Variants of an antibody Fv designed against inorganic pyrophosphatase

The starting design was an antibody Fv, modelled with its heavy chain (HC) and light chain (LC) both in contact with inorganic pyrophosphatase. None of the binders described here was made or assayed, and all structures and binding effects are predictions.

Target sequence: MPNYLELPVGAKSPEVVNAVIEIPYQGRMKFEYDKQLEVFKLDRNLYSPVHYPGDYGFLPSTLGDDGDPLDVLVLVDEPSFPGCLQEVRPIGLMEMIDGGEGDEKILAVGCANPRFFDITDYKQIHPHKLKEIVHFFSTYKDLEGKTVEIRGWRDVDYAHEVIQKSIAAYKAKKAK

Starting design: VH: QITLKESGPTLVKPTQTLTLTCTFSGFKHGIKYIFASWIRQPPGKALEWLASINWYDFKYYNPSLKSRLTVTKDTSKNQVVLTMTNMDPVDTATYYCARDLTDYFDYWGQGTLVTVSS VL: DIQMTQSPSSLSTSVGDRVTITCRASQDISTFLAWYQQKPGKAPKLLIYDADELQSGVASRFSGSGSGTDFTFTISSLQPEDVATYFCQQAYNNPLTFGQGTKLEIK

In silico complex, binder last:
Amino acid sequence: MPNYLELPVGAKSPEVVNAVIEIPYQGRMKFEYDKQLEVFKLDRNLYSPVHYPGDYGFLPSTLGDDGDPLDVLVLVDEPSFPGCLQEVRPIGLMEMIDGGEGDEKILAVGCANPRFFDITDYKQIHPHKLKEIVHFFSTYKDLEGKTVEIRGWRDVDYAHEVIQKSIAAYKAKKAK
Amino acid sequence: QITLKESGPTLVKPTQTLTLTCTFSGFKHGIKYIFASWIRQPPGKALEWLASINWYDFKYYNPSLKSRLTVTKDTSKNQVVLTMTNMDPVDTATYYCARDLTDYFDYWGQGTLVTVSS
Amino acid sequence: DIQMTQSPSSLSTSVGDRVTITCRASQDISTFLAWYQQKPGKAPKLLIYDADELQSGVASRFSGSGSGTDFTFTISSLQPEDVATYFCQQAYNNPLTFGQGTKLEIK
């Protein structure tokens, strides 16, 4: 089995990238890829009666400041499954601070979804959908006694710059 | 208490370079995770966005002034610095620094009036 | 560049009156608009963001509405401390641009 973290980010990055899904749309079970066991493992059930607002996972072959791959939320009509590989187009980024560290989430749409063919930036998404996403991430840890500071959204150009930086960081780490 | 404070010269001569420093205090995480912006207001006129600098030191400049502007950030000093070259009397304005919260400005410094005259 | 046009340029009214100020963008900016208050000699203060969201610590008599190109700022009952210049700002595209302001005075 290939290591999901080492799957290619995609030849057309940052405009088109691969996303490995960990948590399906509408899920309350927080699955995470375990590097050592090479399986998707249940980390926890969410304490709050809320559900993920899209397919949630990571961009393979990327490295964030926290030592983990970049996170991604993919807007979908139907849930996928843990380990699903999706070819996606980034359309923006949600800025947040979690536990005193920057914790940025890429917002993306599927390359094969005709409903999104004309969407290139988060500013084209219905405003209430964006509010629902912010509300989920601002509140989903409340019953765990943790707080998250949501700063809001950044456009696709910023998202591309962050993705390119994280790819470069991954490559630099692998060369050692 | 959260504050931003601009410092620098209040009078410059035409052609000189202006350097302004914004010092941030009272933020939980210092300025490591701050987007900061510089905005100016000529007397009696509208505000004009000049420059922004983000978490990763990515820099954005007003295209009309890009060749004259440099913005930098020093997280160890909690400072953001604006440099503007080749000052002209039309650049006379109050210069503000602000926290940029997704292109809205929720905290502002008091502003510093910079007069450009011979 | 996106031009922001405010109306009226100045307004004189009485304490307790309802105040309405409008802002028009030269292109569709969705809901990416803010309203600021600026008192003489002071820095601007953010009142409204995302067209209709009230900033923390701002009095509930202030409100905003609109989307696309036409936006409205309202003070439901004018107070003496509301004497200021009010202006809008688009957050849709760089360069970020501001309206020229509406000066509000009490009769």

Residues are numbered sequentially along each chain, without an antibody numbering scheme. Binder residues carry the prefix HC or LC, and residues without a prefix belong to the target.

The HC supplied most of the starting interface. In CDR-H1, HC H29 and HC Y33 lay along the target segment from I97 to G102, while HC F35 rested against E95, R154 and Y158. CDR-H2 reached from the strand residues E95 and E104 to the helix bearing Y158, E161, V162 and K165. CDR-H3 followed the strand from R151 to R154, where HC D100 and HC D103 formed salt bridges with R154 and HC R99 sat near the like charge of R151. LC F32 and LC Y92 met the target around K123, and LC D52 and LC E53 paired with K131. Each trial was compared with the reference, meaning the best design up to that point.

1. HC W55R/T102S strengthened predicted binding to the target. In CDR-H2, HC W55 had lain against E95, I97, G102 and E104. The arginine kept contact with E104 and formed salt bridges with it and D65, a plausible match for this acidic patch. In CDR-H3, HC T102 had touched G152, W153 and R154, whereas the smaller serine stayed against G152 and hydrogen-bonded to the W153 backbone. Elsewhere, LC T31 reached P127 and HC Y33 lost its packing against E101. The contributions of the two replacements could not be separated, and both entered the reference.

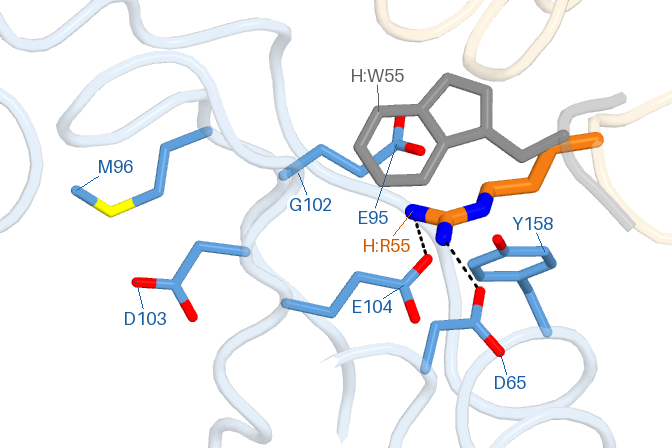
HC W55R is shown with the old side chain in gray, the new one in orange and target residues, including D65, E95 and E104, in blue. Dashes in these pictures mark polar contacts in a single prediction; some don't hold up in repeat predictions, and the text doesn't count them.

2. HC L101I was predicted to be favorable for binding. Leucine and isoleucine at this CDR-H3 position both leaned on target R151, and the neighboring HC S102 lost its contact with G152. The β-branched side chain may have suited the loop conformation better, but the contacts did not explain the gain. The replacement was carried forward.

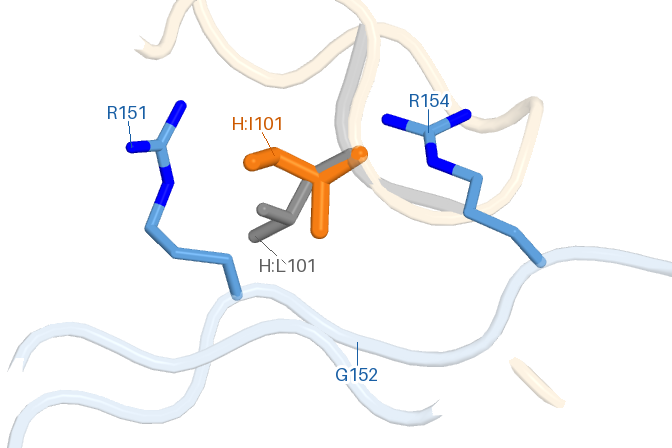
HC L101I is shown beside target R151, G152 and R154.

3. The computed result for HC N54Y/R55N was much weaker binding. In the reference, HC N54 lay against target Y158 and HC R55 bridged to D65 and E104. The variant could not be placed reliably on the target, so its contacts were unknown. Asparagine removed the charge behind those salt bridges, and tyrosine may have crowded Y158, although either explanation was only an inference. The reference was unchanged.

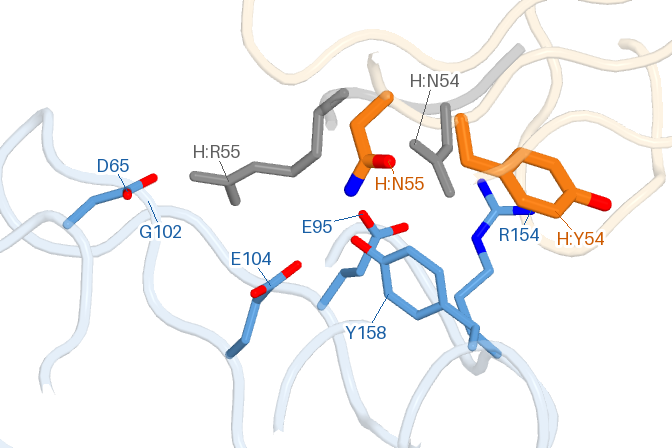
HC N54Y/R55N is overlaid on the reference pose, near target D65, E104 and Y158.

4. For the HC R55N/F58Y variant, predicted affinity declined sharply. HC N55 made a hydrogen bond to target Y158 in place of the arginine's salt bridges with D65 and E104. Further along CDR-H2, HC Y58 rested against E161 just as the phenylalanine had. The lost charge pairing was therefore the likelier cause, though the trial did not isolate it. Neither replacement was kept.

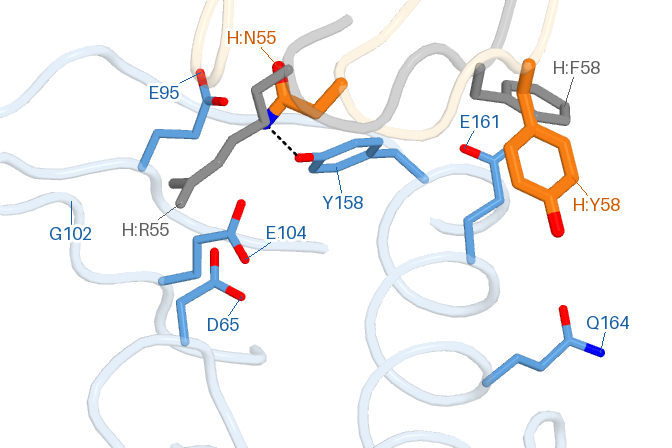
HC R55N/F58Y is shown with target D65, E104, Y158 and E161.

5. Following HC I31L/Y56R, the target was expected to be bound about as well as by the reference. HC position 31, in CDR-H1, made no persistent contact with either side chain. HC Y56, in CDR-H2, had hydrogen-bonded to E104 and fitted against E104, Y158, V162 and K165. The arginine formed salt bridges with D65 and E104, stayed against Y158 and hydrogen-bonded through its backbone to K165. Added charge pairing at a patch already served by HC R55 may only have offset the lost packing. The reference was retained.

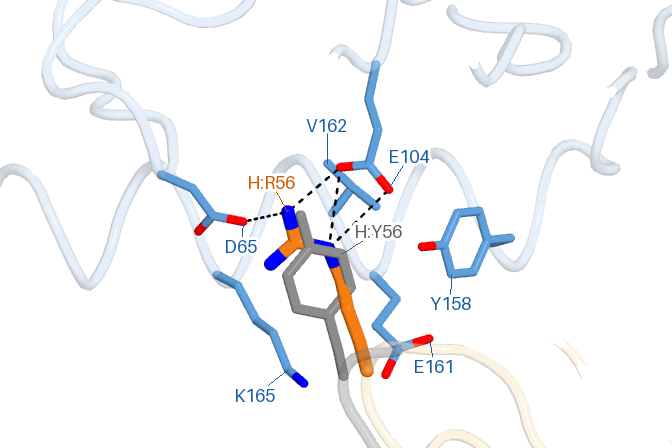
HC Y56R is shown among target D65, E104, Y158, V162 and K165.

6. The modelled effect of HC Y33K/Y60L was reduced target engagement. The ring of HC Y33 had covered I97 and G102, with a hydrogen bond to the G102 backbone, while the lysine only grazed E101 and G102. In CDR-H2, HC Y60 had made marginal contact with Y158, and the leucine made none that lasted. HC Y56 also lost its packing against E104. New hydrogen bonds from HC N54 to E161 and from HC S102 to E95 evidently did not compensate. Loss of the ring at HC position 33 seemed the more probable cause, and the pair was not carried forward.

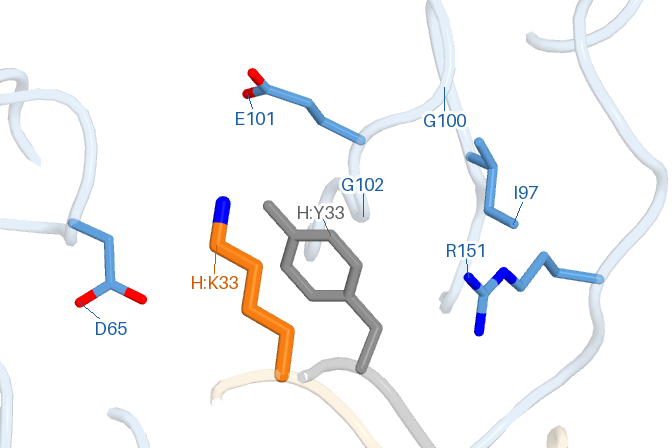
HC Y33K is shown next to target I97, G100, E101 and G102.

7. HC F35Q/S102H greatly weakened predicted binding. In the reference, HC F35 of CDR-H1 sat against target R154 and Y158, and HC S102 hydrogen-bonded to the W153 backbone. No dependable bound arrangement emerged for the variant. Glutamine removed an aromatic surface, and histidine may have been too large to sit so close to the target strand, but the loss could not be assigned to either. The reference stood.

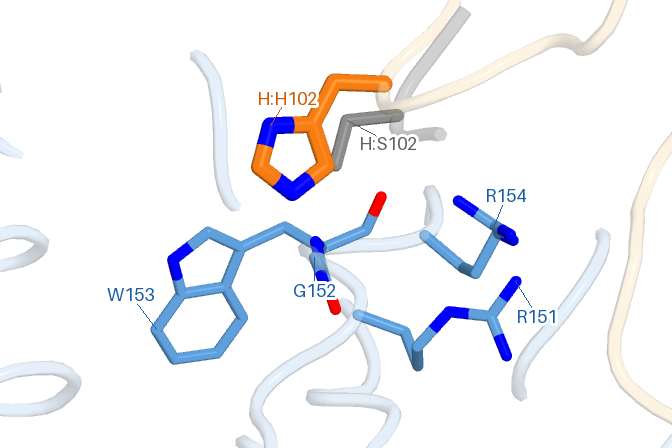
HC S102H is shown along target R151, G152, W153 and R154.

8. HC F35R/S102D was computed to be strongly unfavorable for binding. The same reference contacts with W153, R154 and Y158 were at stake, and the variant's position was again too uncertain to describe. Arginine would have brought a positive charge near R154, while aspartate might have been poorly solvated against the target backbone. Both explanations remained conjectural, and neither replacement was adopted.

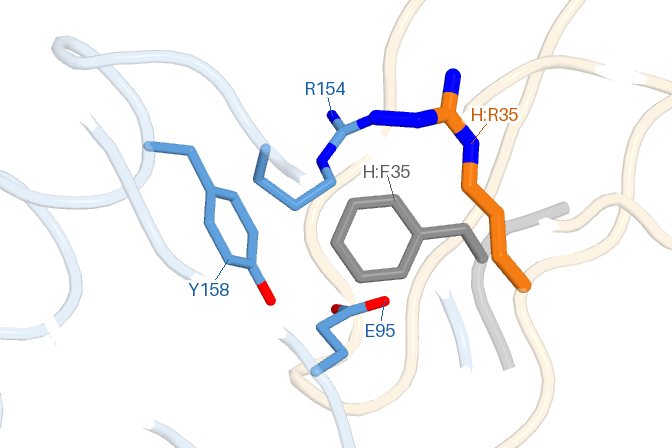
HC F35R is shown with target E95, R154 and Y158.

9. The computation for HC Y56I gave essentially unaltered binding. Isoleucine gave up the tyrosine's hydrogen bond and packing with E104, but it lay along the target helix at Y158, E161, V162 and K165. Nearby, HC F58 gained contact with D157 and HC Y60 hydrogen-bonded to D155. The bond to E104 thus appeared dispensable when these other contacts were available. The reference kept its tyrosine.

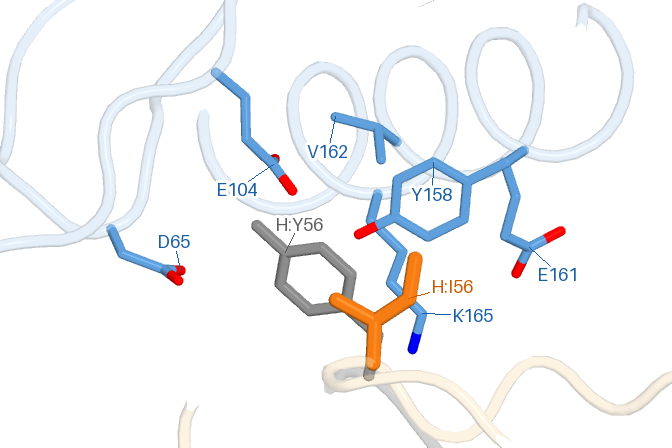
HC Y56I is shown with target E104, Y158, E161, V162 and K165.

10. For the HC Y33H variant, predicted affinity held roughly steady. Histidine preserved the contact with I97 and lay against E101 instead of G102. Its hydrogen bond went to the backbone of G100, where the tyrosine's had gone to that of G102, and its own backbone bonded to R151. A smaller polar ring could apparently serve this glycine-rich segment about equally well. The replacement was not carried forward.

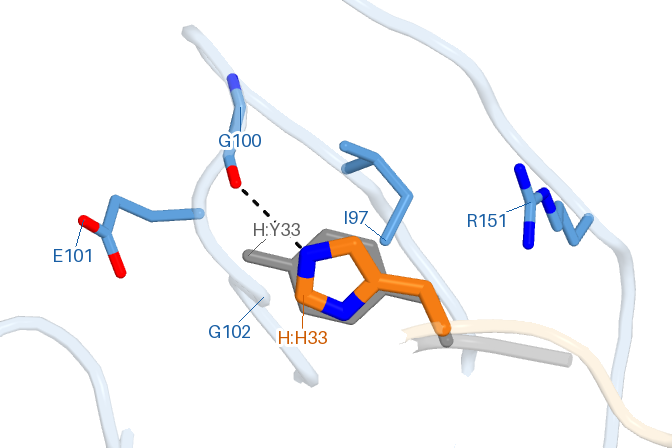
HC Y33H is shown beside target I97, G100, E101, G102 and R151.

11. Following HC Y56H/I101P, the target was predicted to be bound less well than by the reference. HC H56 touched and hydrogen-bonded to E104, Y158 and K165 but lacked the tyrosine's contact with V162. HC P101 exchanged the isoleucine's packing against R151 for a backbone hydrogen bond to R154. In addition, HC F58 reached V162 and HC Y60 bonded to E161. The added hydrogen bonds may have been outweighed by lost nonpolar contact or by proline's constraint on CDR-H3. Both replacements were set aside.

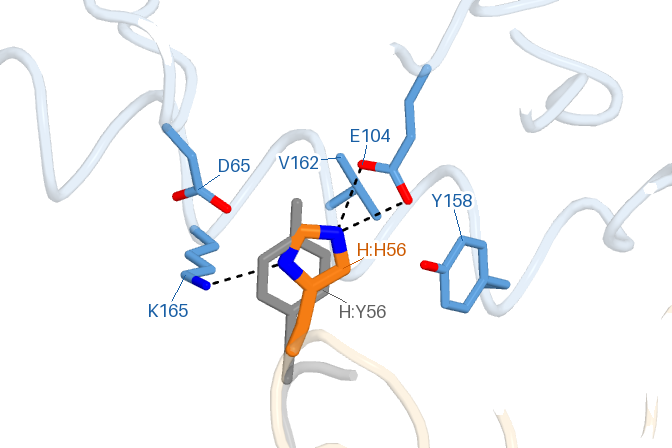
HC Y56H is shown among target E104, Y158, V162 and K165.

12. The modelled effect of HC N54S/LC N93K was improved target engagement. HC S54 lay against Y158 as the asparagine had, and LC K93 in CDR-L3, like its predecessor, only brushed K123. The differences arose elsewhere. HC F58 gained contact with V162 and K165 and HC Y60 hydrogen-bonded to E161, while HC Y56 left Y158 and LC T31 left P127. The smaller serine may have let CDR-H2 settle differently on the helix, but neither replacement was examined alone. Both entered the reference.

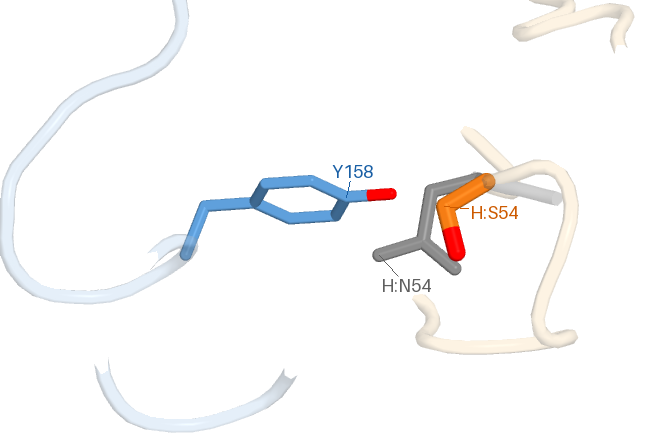
HC N54S is shown beside target Y158.

13. HC F35Y/I101V left predicted binding about as it was. HC Y35 retained the phenylalanine's contacts with R154 and Y158, and HC V101 retained the isoleucine's contact with R151. HC Y60 came to rest against Y158, while the salt bridge between LC D52 and K131 was lost. The pair was probably tolerated because it preserved an aromatic ring and a β-branched nonpolar side chain. The reference did not change.

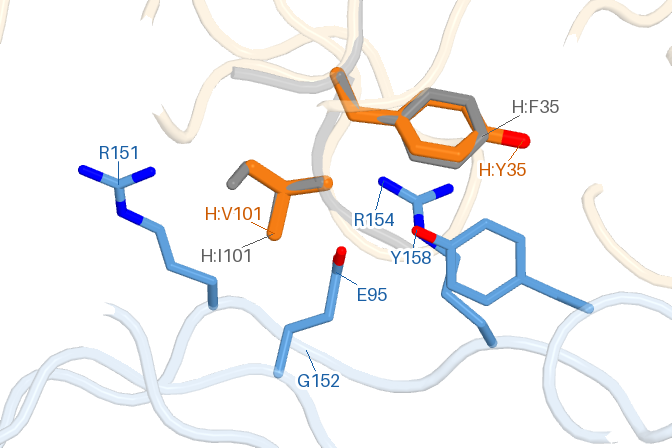
HC F35Y/I101V is shown with target R151, R154 and Y158.

14. HC R55Y was predicted to be unfavorable for binding. The arginine's salt bridges with D65 and E104 gave way to glancing contacts with E95, G102, D103, E104 and Y158. HC H29 gained contact with I97 and HC Y60 with Y158, while LC D52 lost its salt bridge with K131. As a single replacement, this trial gave the most direct support for arginine at this position, most likely because its charge complemented the acidic patch. HC R55 was retained.

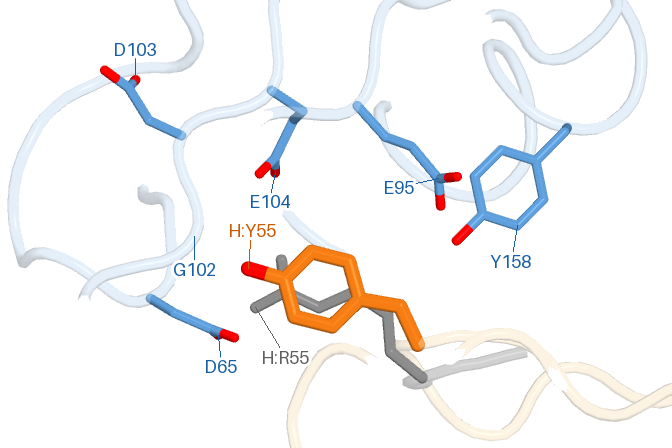
HC R55Y is shown among target D65, E95, D103, E104 and Y158.

The best design overall was that of trial 12, which carried HC N54S/W55R/L101I/T102S and LC N93K. It was predicted to bind far better than the starting design, and its interface was modelled with confidence.

Final design: VH: QITLKESGPTLVKPTQTLTLTCTFSGFKHGIKYIFASWIRQPPGKALEWLASISRYDFKYYNPSLKSRLTVTKDTSKNQVVLTMTNMDPVDTATYYCARDISDYFDYWGQGTLVTVSS VL: DIQMTQSPSSLSTSVGDRVTITCRASQDISTFLAWYQQKPGKAPKLLIYDADELQSGVASRFSGSGSGTDFTFTISSLQPEDVATYFCQQAYKNPLTFGQGTKLEIK

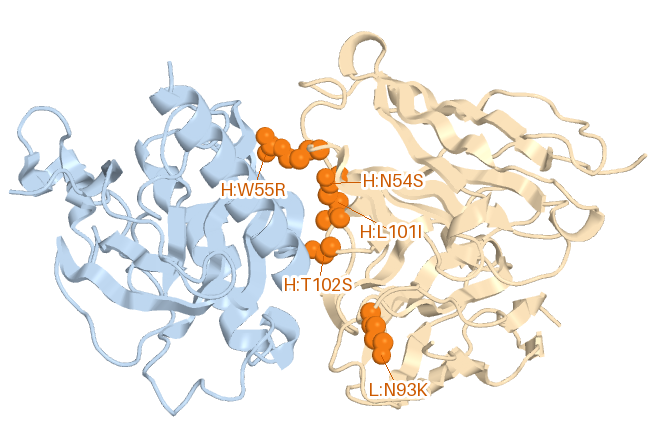
The whole final complex is shown with the target in pale blue, the binder in pale orange and the side chains that differ from the start as orange spheres.

Taken together, the predictions favored arginine at HC position 55, facing target D65 and E104. Every variant that exchanged it for an uncharged residue fared worse, whereas a variant with a further arginine at HC position 56 gained nothing. That neighboring position accepted tyrosine or isoleucine against the Y158 helix, which HC F58 and HC Y60 also engaged. The better-ranked designs had a hydrogen-bonding ring at HC position 33, an aromatic residue at HC position 35 against R154 and Y158, and a β-branched nonpolar residue at HC position 101 against R151. The best also had small serines at HC positions 54 and 102, although each arrived with another replacement. The acidic residues facing R154 (HC D100 and HC D103) and K131 (LC D52 and LC E53), and the LC aromatics at K123, were part of the final interface but were never varied.

The predictions argued most strongly against pairing loss of the ring at HC position 35 with a bulky or charged residue at HC position 102, and against variants with asparagine at HC position 55. Variants containing lysine at HC position 33 or proline at HC position 101 were also disfavored, though all of these cautions rested on paired replacements. In these models, the target favored matched charges and well-seated rings and nonpolar side chains, and additional hydrogen bonds did not ensure tighter predicted binding.